# Tuning a minibinder against an NB-ARC domain-containing protein

The target is an NB-ARC domain-containing protein: MPCLEKLLQLKEVILKRKSFCGRRMVCSKGGFPQLQKLDFYRLEEWEELIVEEGSMPLLHTLTIDSCPKLKELPDGLRFITSLKSLAFYNMGKRWEKRLSNGGKDYYKVQHIPYVIIR

The starting binder is: DSVSFKEASEIVEKIPLKLVEIVKKGEKPEKLSKEVAKELGIPSEFTLIPRKVGKNDKYYEAKLYFKGLLIATILADTKQSSLLVIFETYGVSN

Computed backbone of the complex, before any changes:
């Protein structure tokens, strides 16, 4: 992510199967200044997203589809007040409780108007 | 043989600005040639295939291959100067 996150014209990033085989991804402070849409699709080994405060200030849509080893949503999502849609597809039903009011991860997503879990 | 996400990202970083320049000048996407890729410092193991796509050729596309394996697709929207990068089916390990 360190090279891409500086691109001022970059508005969408999609990471498809096998494109990222690492376990951990970091979105640095000030990174992705114009990014509006971020999609993770079938990243079978990916376990962790870290979002530093001030990263992705204009992010509107975050989609995570079929990423079975993802352990946590990043604490830093709470700082992305522009985020309007969070979608989990094929992530398992455990995320429904975790992201619901009273769930352990609710504070990370309570500012997001549309949270979709299917 | 594979390309790490870091290596792919570093290579992909070089392409979008040039593609946008070609679009803004109204030039053909084939101006993103082998010679231009060499000038950008893209290693010879990579192949960059440019073309026009979409209705009325509204988008310029560049597909980046490493030894025949598609690793990234870059799309530049000529009307809104927006940029989409899709990292494709390969990984850091094979």
């Amino acid at each position: 992510m360190p090279c891409l996150e500086k691109l001022l014209q970059l508005k969408e990033v999609i990471l498809k199967r096998k494109s990222f085989c690492g376990r951990r991804m970091v979105c640095s402070k000030g990174g992705f200044p114009q990014l509006q849409k971020l999609d993770f699709y079938r990243l079978e080994e990916w376990e962790e997203l870290i979002v530093e405060e001030g990263s992705m200030p204009l992010l509107h849509t975050l989609t995570i589809d079929s990423c079975p080893k993802l352990k946590e949503l990043p604490d830093g999502l709470r700082f992305i007040t522009s985020l309007k849609s969070l979608a989990f597809y094929n992530m398992g039903k455990r995320w429904e409780k975790r992201l619901s009011n009273g769930g352990k991860d609710y504070y990370k997503v309570q500012h997001i108007p549309y949270v979709i879990i299917r | 043989d594979s390309v790490s996400f870091k290596e792919a990202s570093e290579i992909v970083e070089k392409i979008p600005l040039k593609l946008v320049e070609i679009v803004k000048k109204g030039e053909k996407p084939e101006k993103l040639s082998k010679e231009v890729a060499k000038e950008l410092g893209i290693p010879s193991e990579f192949t960059l295939i440019p073309r026009k796509v979409g209705k009325n050729d509204k988008y310029y596309e560049a597909k980046l291959y490493f030894k025949g394996l598609l690793i990234a697709t870059i799309l530049a929207d000529t009307k809104q100067s927006s940029l989409l990068v899709i990292f494709e089916t390969y990984g850091v390990s094979n």

All structures and outcomes here are computed, and none has been confirmed by experiment.

1. How do the binder swaps L17S and I86L look for binding? Poor: predicted binding falls below that of the starting design, our reference. Binder L17 only grazes target Q9, while I86 rests against target I14 and K16. The mutant cannot be placed reliably on the target, so contacts cannot tell us which swap hurts.

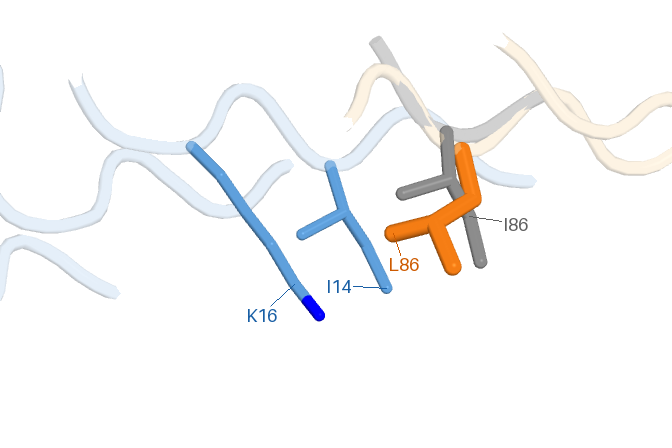
Binder swap I86L, with the old side chain gray, the new one orange, and target I14 and K16 blue. In every panel, a dashed line is a polar contact in that particular model; the text goes by what most predictions agree on, which may be fewer bonds.

2. If S9N and L83Y were the only differences from the reference, would binding stay the same? No, it is predicted to decrease. Binder S9 brushes target C3 and L4, while L83 makes backbone hydrogen bonds and nestles against target Q9 and L10. Tyrosine may fit poorly there, but the mutant's placement is uncertain and either swap could be responsible.

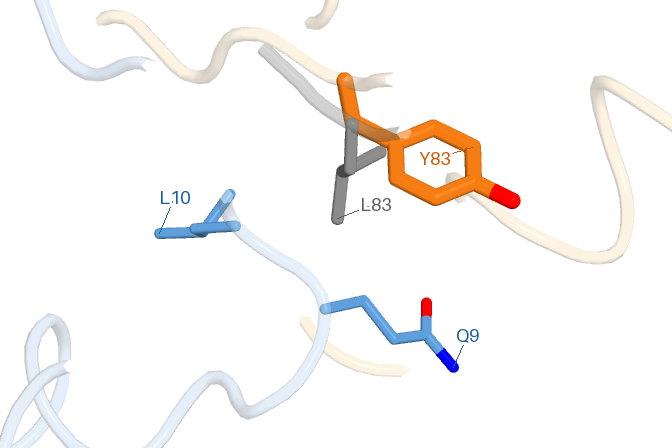
Binder swap L83Y beside target Q9 and L10.

3. Pick the word for the V85I mutant's predicted binding: stronger or weaker? Stronger, and it becomes the reference. Like valine, isoleucine touches target L10 and forms backbone hydrogen bonds with target E12 and I14. Its extra carbon probably fills the hydrophobic space better, while its branched shape still suits a strand. Binder T89 also gains contact with target R17.

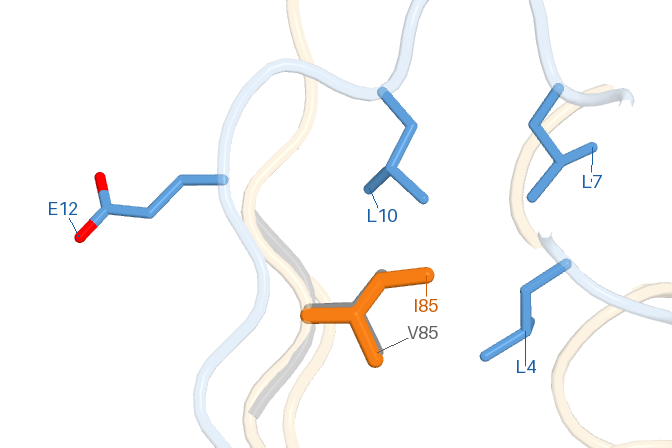
Binder swap V85I among target L4, L7, L10 and E12.

4. What is the outlook for L84H with F87Y? Very poor; modelled binding deteriorates sharply. In the reference, binder L84 lies against target E12 and I14, and F87 against target L4 and L15. A tyrosine hydroxyl may be unwelcome between those leucines, though with two swaps and no dependable complex, that remains a guess.

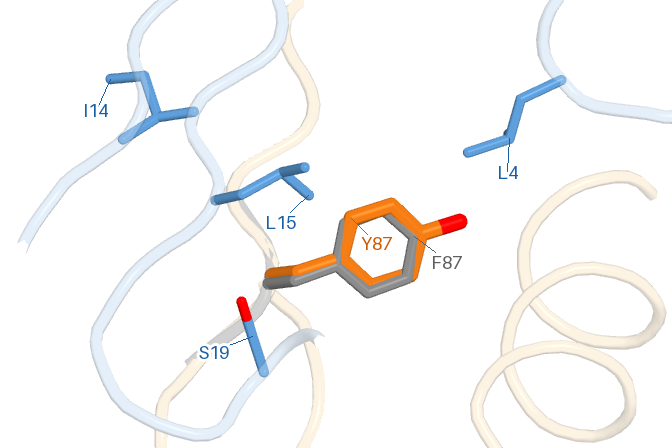
Binder swap F87Y with target L4, I14, L15 and S19.

5. Would binding hold steady with just S82N and E88N? No, it is expected to drop steeply. Binder S82 sits against target K11, and E88 forms a salt bridge with target K16. Neutral asparagine cannot preserve that charge pairing, a plausible cost, but the mutant has no trustworthy bound structure and S82N may contribute.

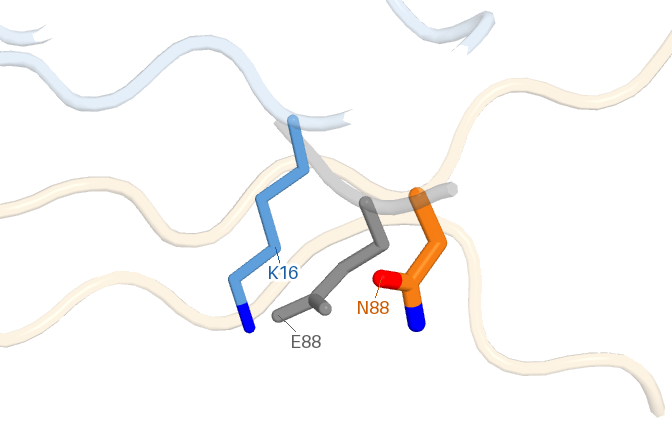
Binder swap E88N near target K16, with the mutant overlaid on the reference pose.

6. Stronger or weaker: which describes L84K with T89G? Stronger, by prediction, and both swaps join the reference. At binder position 84, lysine gives up target I14 but stays against target E12, whose charge it complements. Glycine at 89 leaves target R17 and only skims K16, K18 and S19. Charge attraction or a more flexible loop could explain the gain.

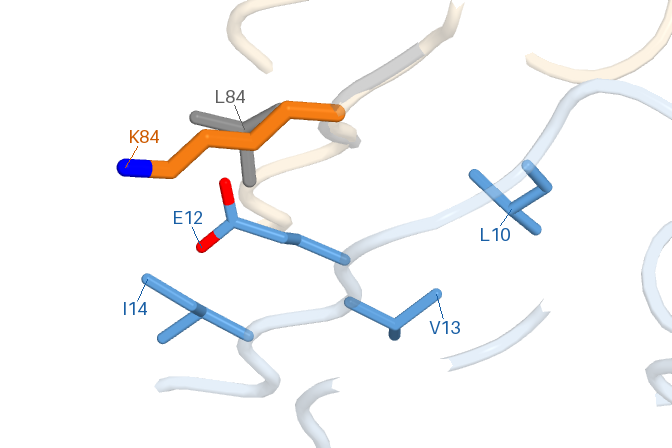
Binder swap L84K alongside target L10, E12, V13 and I14.

7. How does Y90N look for binding? Unremarkable, with predicted binding about unchanged, so the reference stays. Binder Y90 hydrogen-bonds to target R17, which the shorter asparagine hardly reaches. That bond appears dispensable, perhaps because water can serve the arginine equally well.

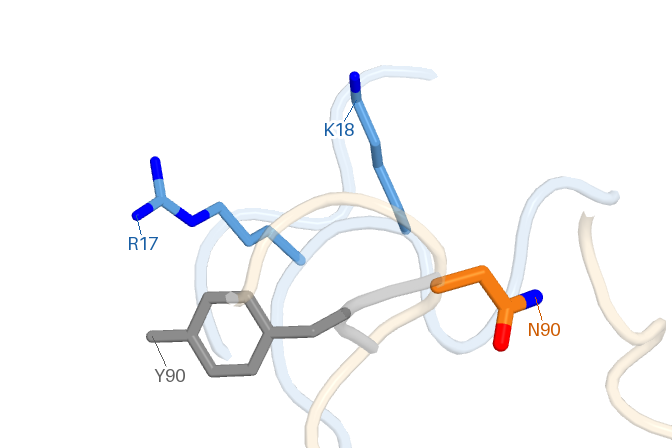
Binder swap Y90N near target R17 and K18.

8. If only I85Y and F87T were introduced, would binding remain the same? No, computed binding decreases greatly. Both positions keep their backbone hydrogen bonds, but binder 85 shifts from target L10 to L4 and V13, while binder 87 loses target L4 and S19 and gains F20. Strand pairing alone seems insufficient when the side chains fit differently, although neither swap is tested separately.

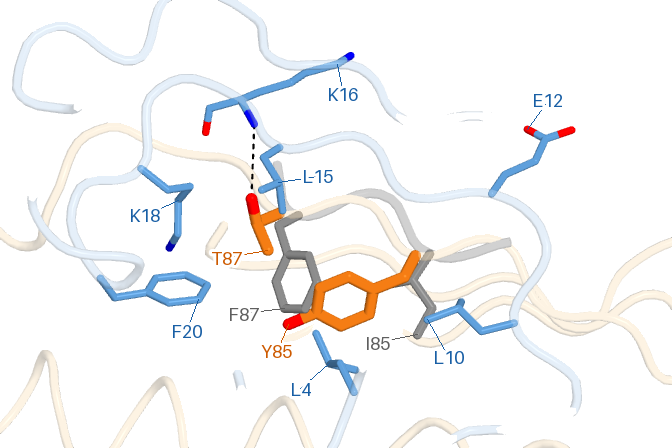
Binder swaps F87T and I85Y amid target residues including L4, L10, L15 and F20.

9. Is the mutant with I86F and G89N stronger or weaker? Much weaker in the prediction. Binder 86 keeps target I14 but loses K16, and N89 settles against target S19. Binder L83 also loses its backbone hydrogen bond to target E12. The bulky ring or the less flexible loop may be disturbing the paired strands.

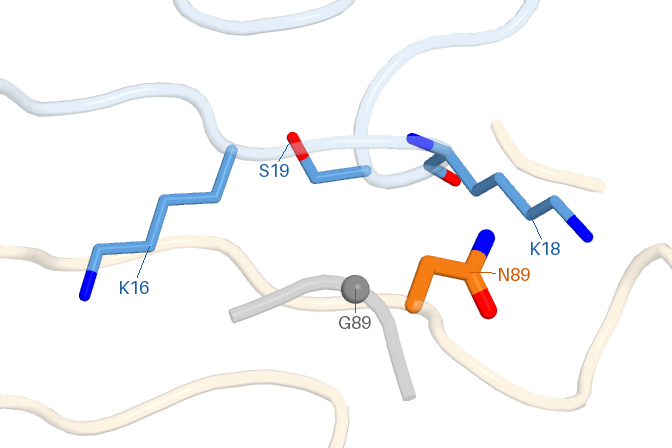
Binder swap G89N beside target K16, K18 and S19.

10. How does binding fare with L17F and N94L? Much as before, according to the prediction, and neither swap is kept. Binder L17 touches target L7, whereas phenylalanine finds no lasting partner. Binder 94 meets target C21 as either asparagine or leucine, so the added hydrophobic bulk brings no evident reward.

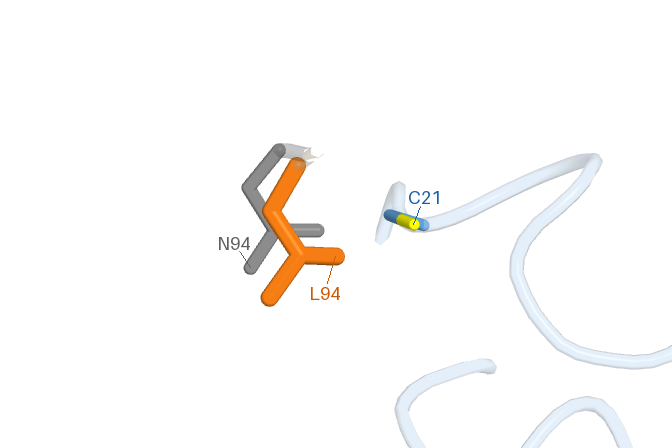
Binder swap N94L next to target C21.

11. With D57N and Y90N as the only changes, would binding stay level? Yes, it is predicted to be about the same, and the reference stands. Binder 57 has no stable contact with the target in either form. Binder 90 again gives up its hydrogen bond to target R17 at little apparent cost.

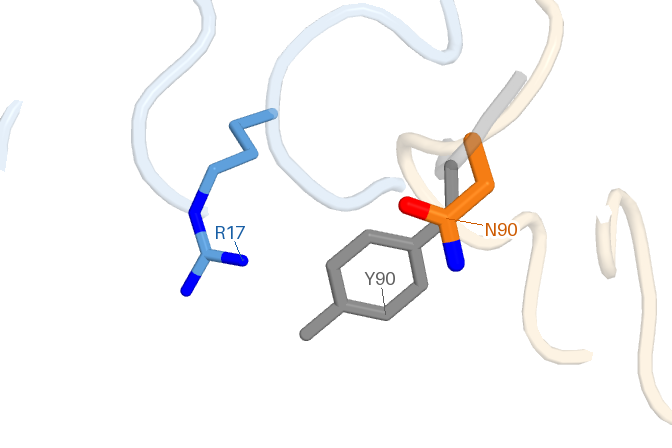
Binder swap Y90N with target R17.

12. Choose a word for V20Q with Q80Y: stronger or weaker? Neither; modelled binding is about equal, and the swaps are left behind. Binder 20 loses its contact with target Q9, while binder 80 trades a glancing touch on target K11 for one on Q9. These contacts seem peripheral.

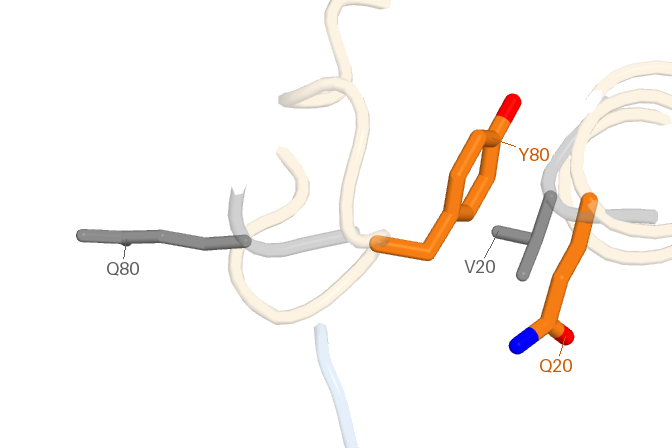
Binder swaps Q80Y and V20Q, with the old binder overlaid on the new pose and no target residue near enough to draw.

13. How does I85K look for binding? Very poor, with a large predicted loss. Binder I85 sits against target L10, and the lysine mutant yields no reliable bound arrangement. This swap stands alone, so the effect belongs to position 85. The likely reason is the cost of burying a charge against a hydrophobic surface.

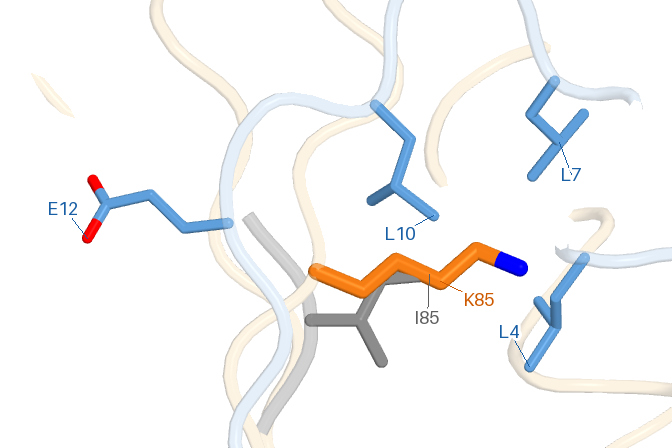
Binder swap I85K among target L4, L7, L10 and E12, with the mutant overlaid on the reference pose.

14. Would S82E and G89D leave binding where it is? No, it is expected to decrease. Binder 82 still touches target K11, and D89 now presses against target K16 and R17, forming a salt bridge with the arginine. Those favorable-looking contacts do not explain the decline. The cost may lie in the binder's helix, where P16 and L17 lose target L7 and V20 loses target Q9, but the same losses are tolerated in mutant 11.

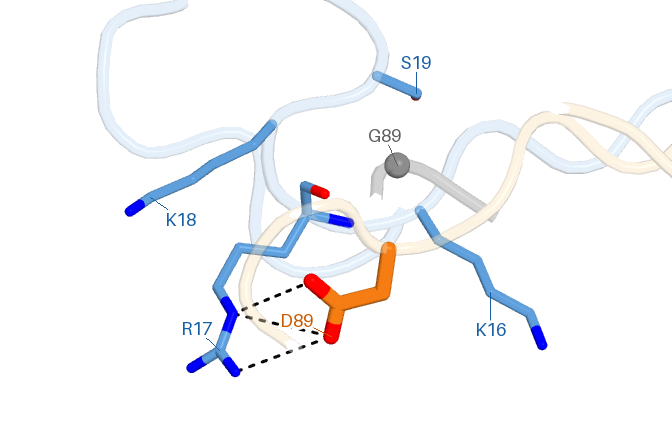
Binder swap G89D beside target K16, R17, K18 and S19.

15. Which fits E13L with I85R: stronger or weaker? Far weaker, as computed. In the reference, binder E13 leans on target C3 and L4, and I85 on target L10; the mutant's placement is unresolved. Arginine probably shares lysine's difficulty at position 85, although E13L may add to it.

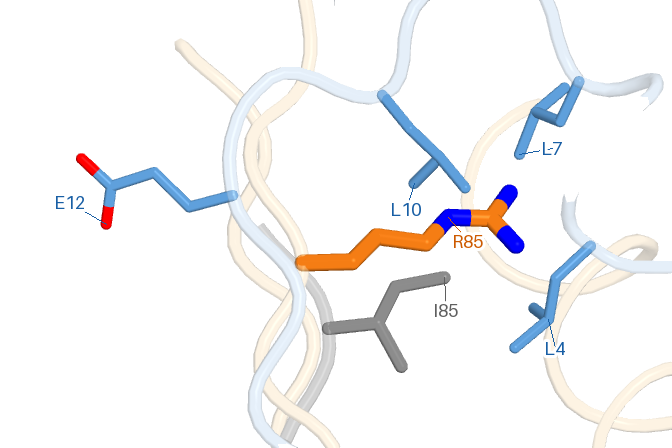
Binder swap I85R with target L4, L7, L10 and E12.

16. What is the outlook for P16A with Y90N? Very promising: predicted binding improves greatly, and this mutant becomes the reference. Binder 16 eases away from target L7, and binder 90 exchanges its hydrogen bond to target R17 for contact with K18. In the binder's helix, F5 gains target M1 and L15, and S9 gains target L4. Since Y90N alone changes little, P16A appears decisive, by itself or in combination. Alanine probably lets the helix form more regularly than proline does.

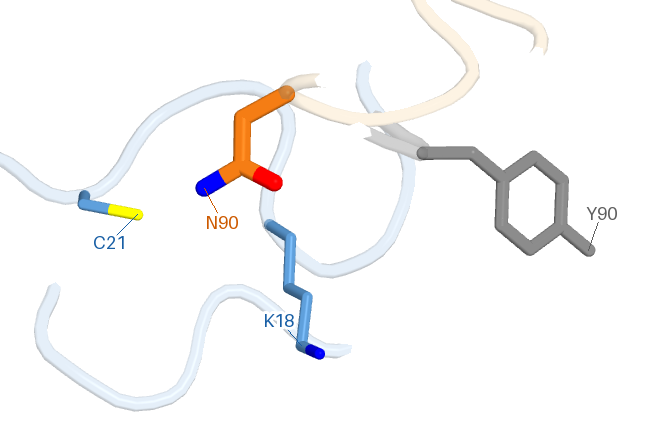
Binder swap Y90N near target K18 and C21, with the old binder overlaid on the new pose.

The best design overall carries P16A, L84K, V85I, T89G and Y90N. Its interface is modelled with confidence, and its predicted binding is far better than that of the start.

Its sequence is: DSVSFKEASEIVEKIALKLVEIVKKGEKPEKLSKEVAKELGIPSEFTLIPRKVGKNDKYYEAKLYFKGLLIATILADTKQSSLKIIFEGNGVSN

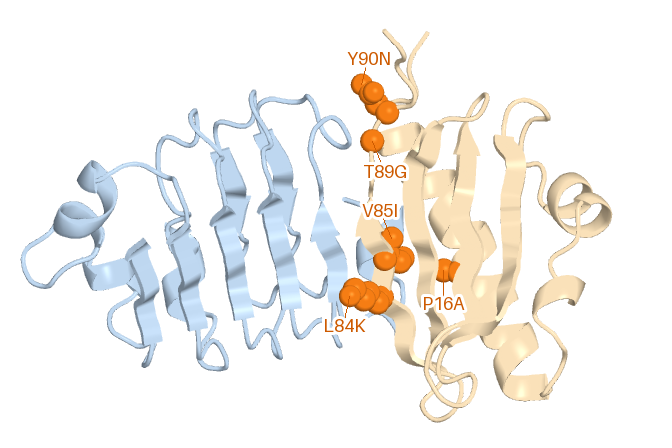
The final complex, with the target pale blue, the binder pale orange, and side chains that differ from the start as orange spheres.

What does this target want from a binder? The predictions favor a strand that pairs with the target's backbone between Q9 and K16, through binder positions 83, 85 and 87. The clearest preference is for a branched hydrophobic side chain at 85, with isoleucine ahead of valine against target L10. Paired swaps suggest, less firmly, keeping leucine at 83, isoleucine at 86 and phenylalanine at 87.

Around that core, the favored design matches charges, setting binder K84 against target E12 and binder E88 against target K16. It keeps small residues at 82 and 89, and has alanine in place of proline at 16, in the helix that covers target M1, C3, L4 and L7. Binder positions 57, 80, 90 and 94 look tolerant. The predictions argue most firmly against a positive charge at 85, and more tentatively against new aromatic rings at 83, 85 or 86 and more polar replacements for F87.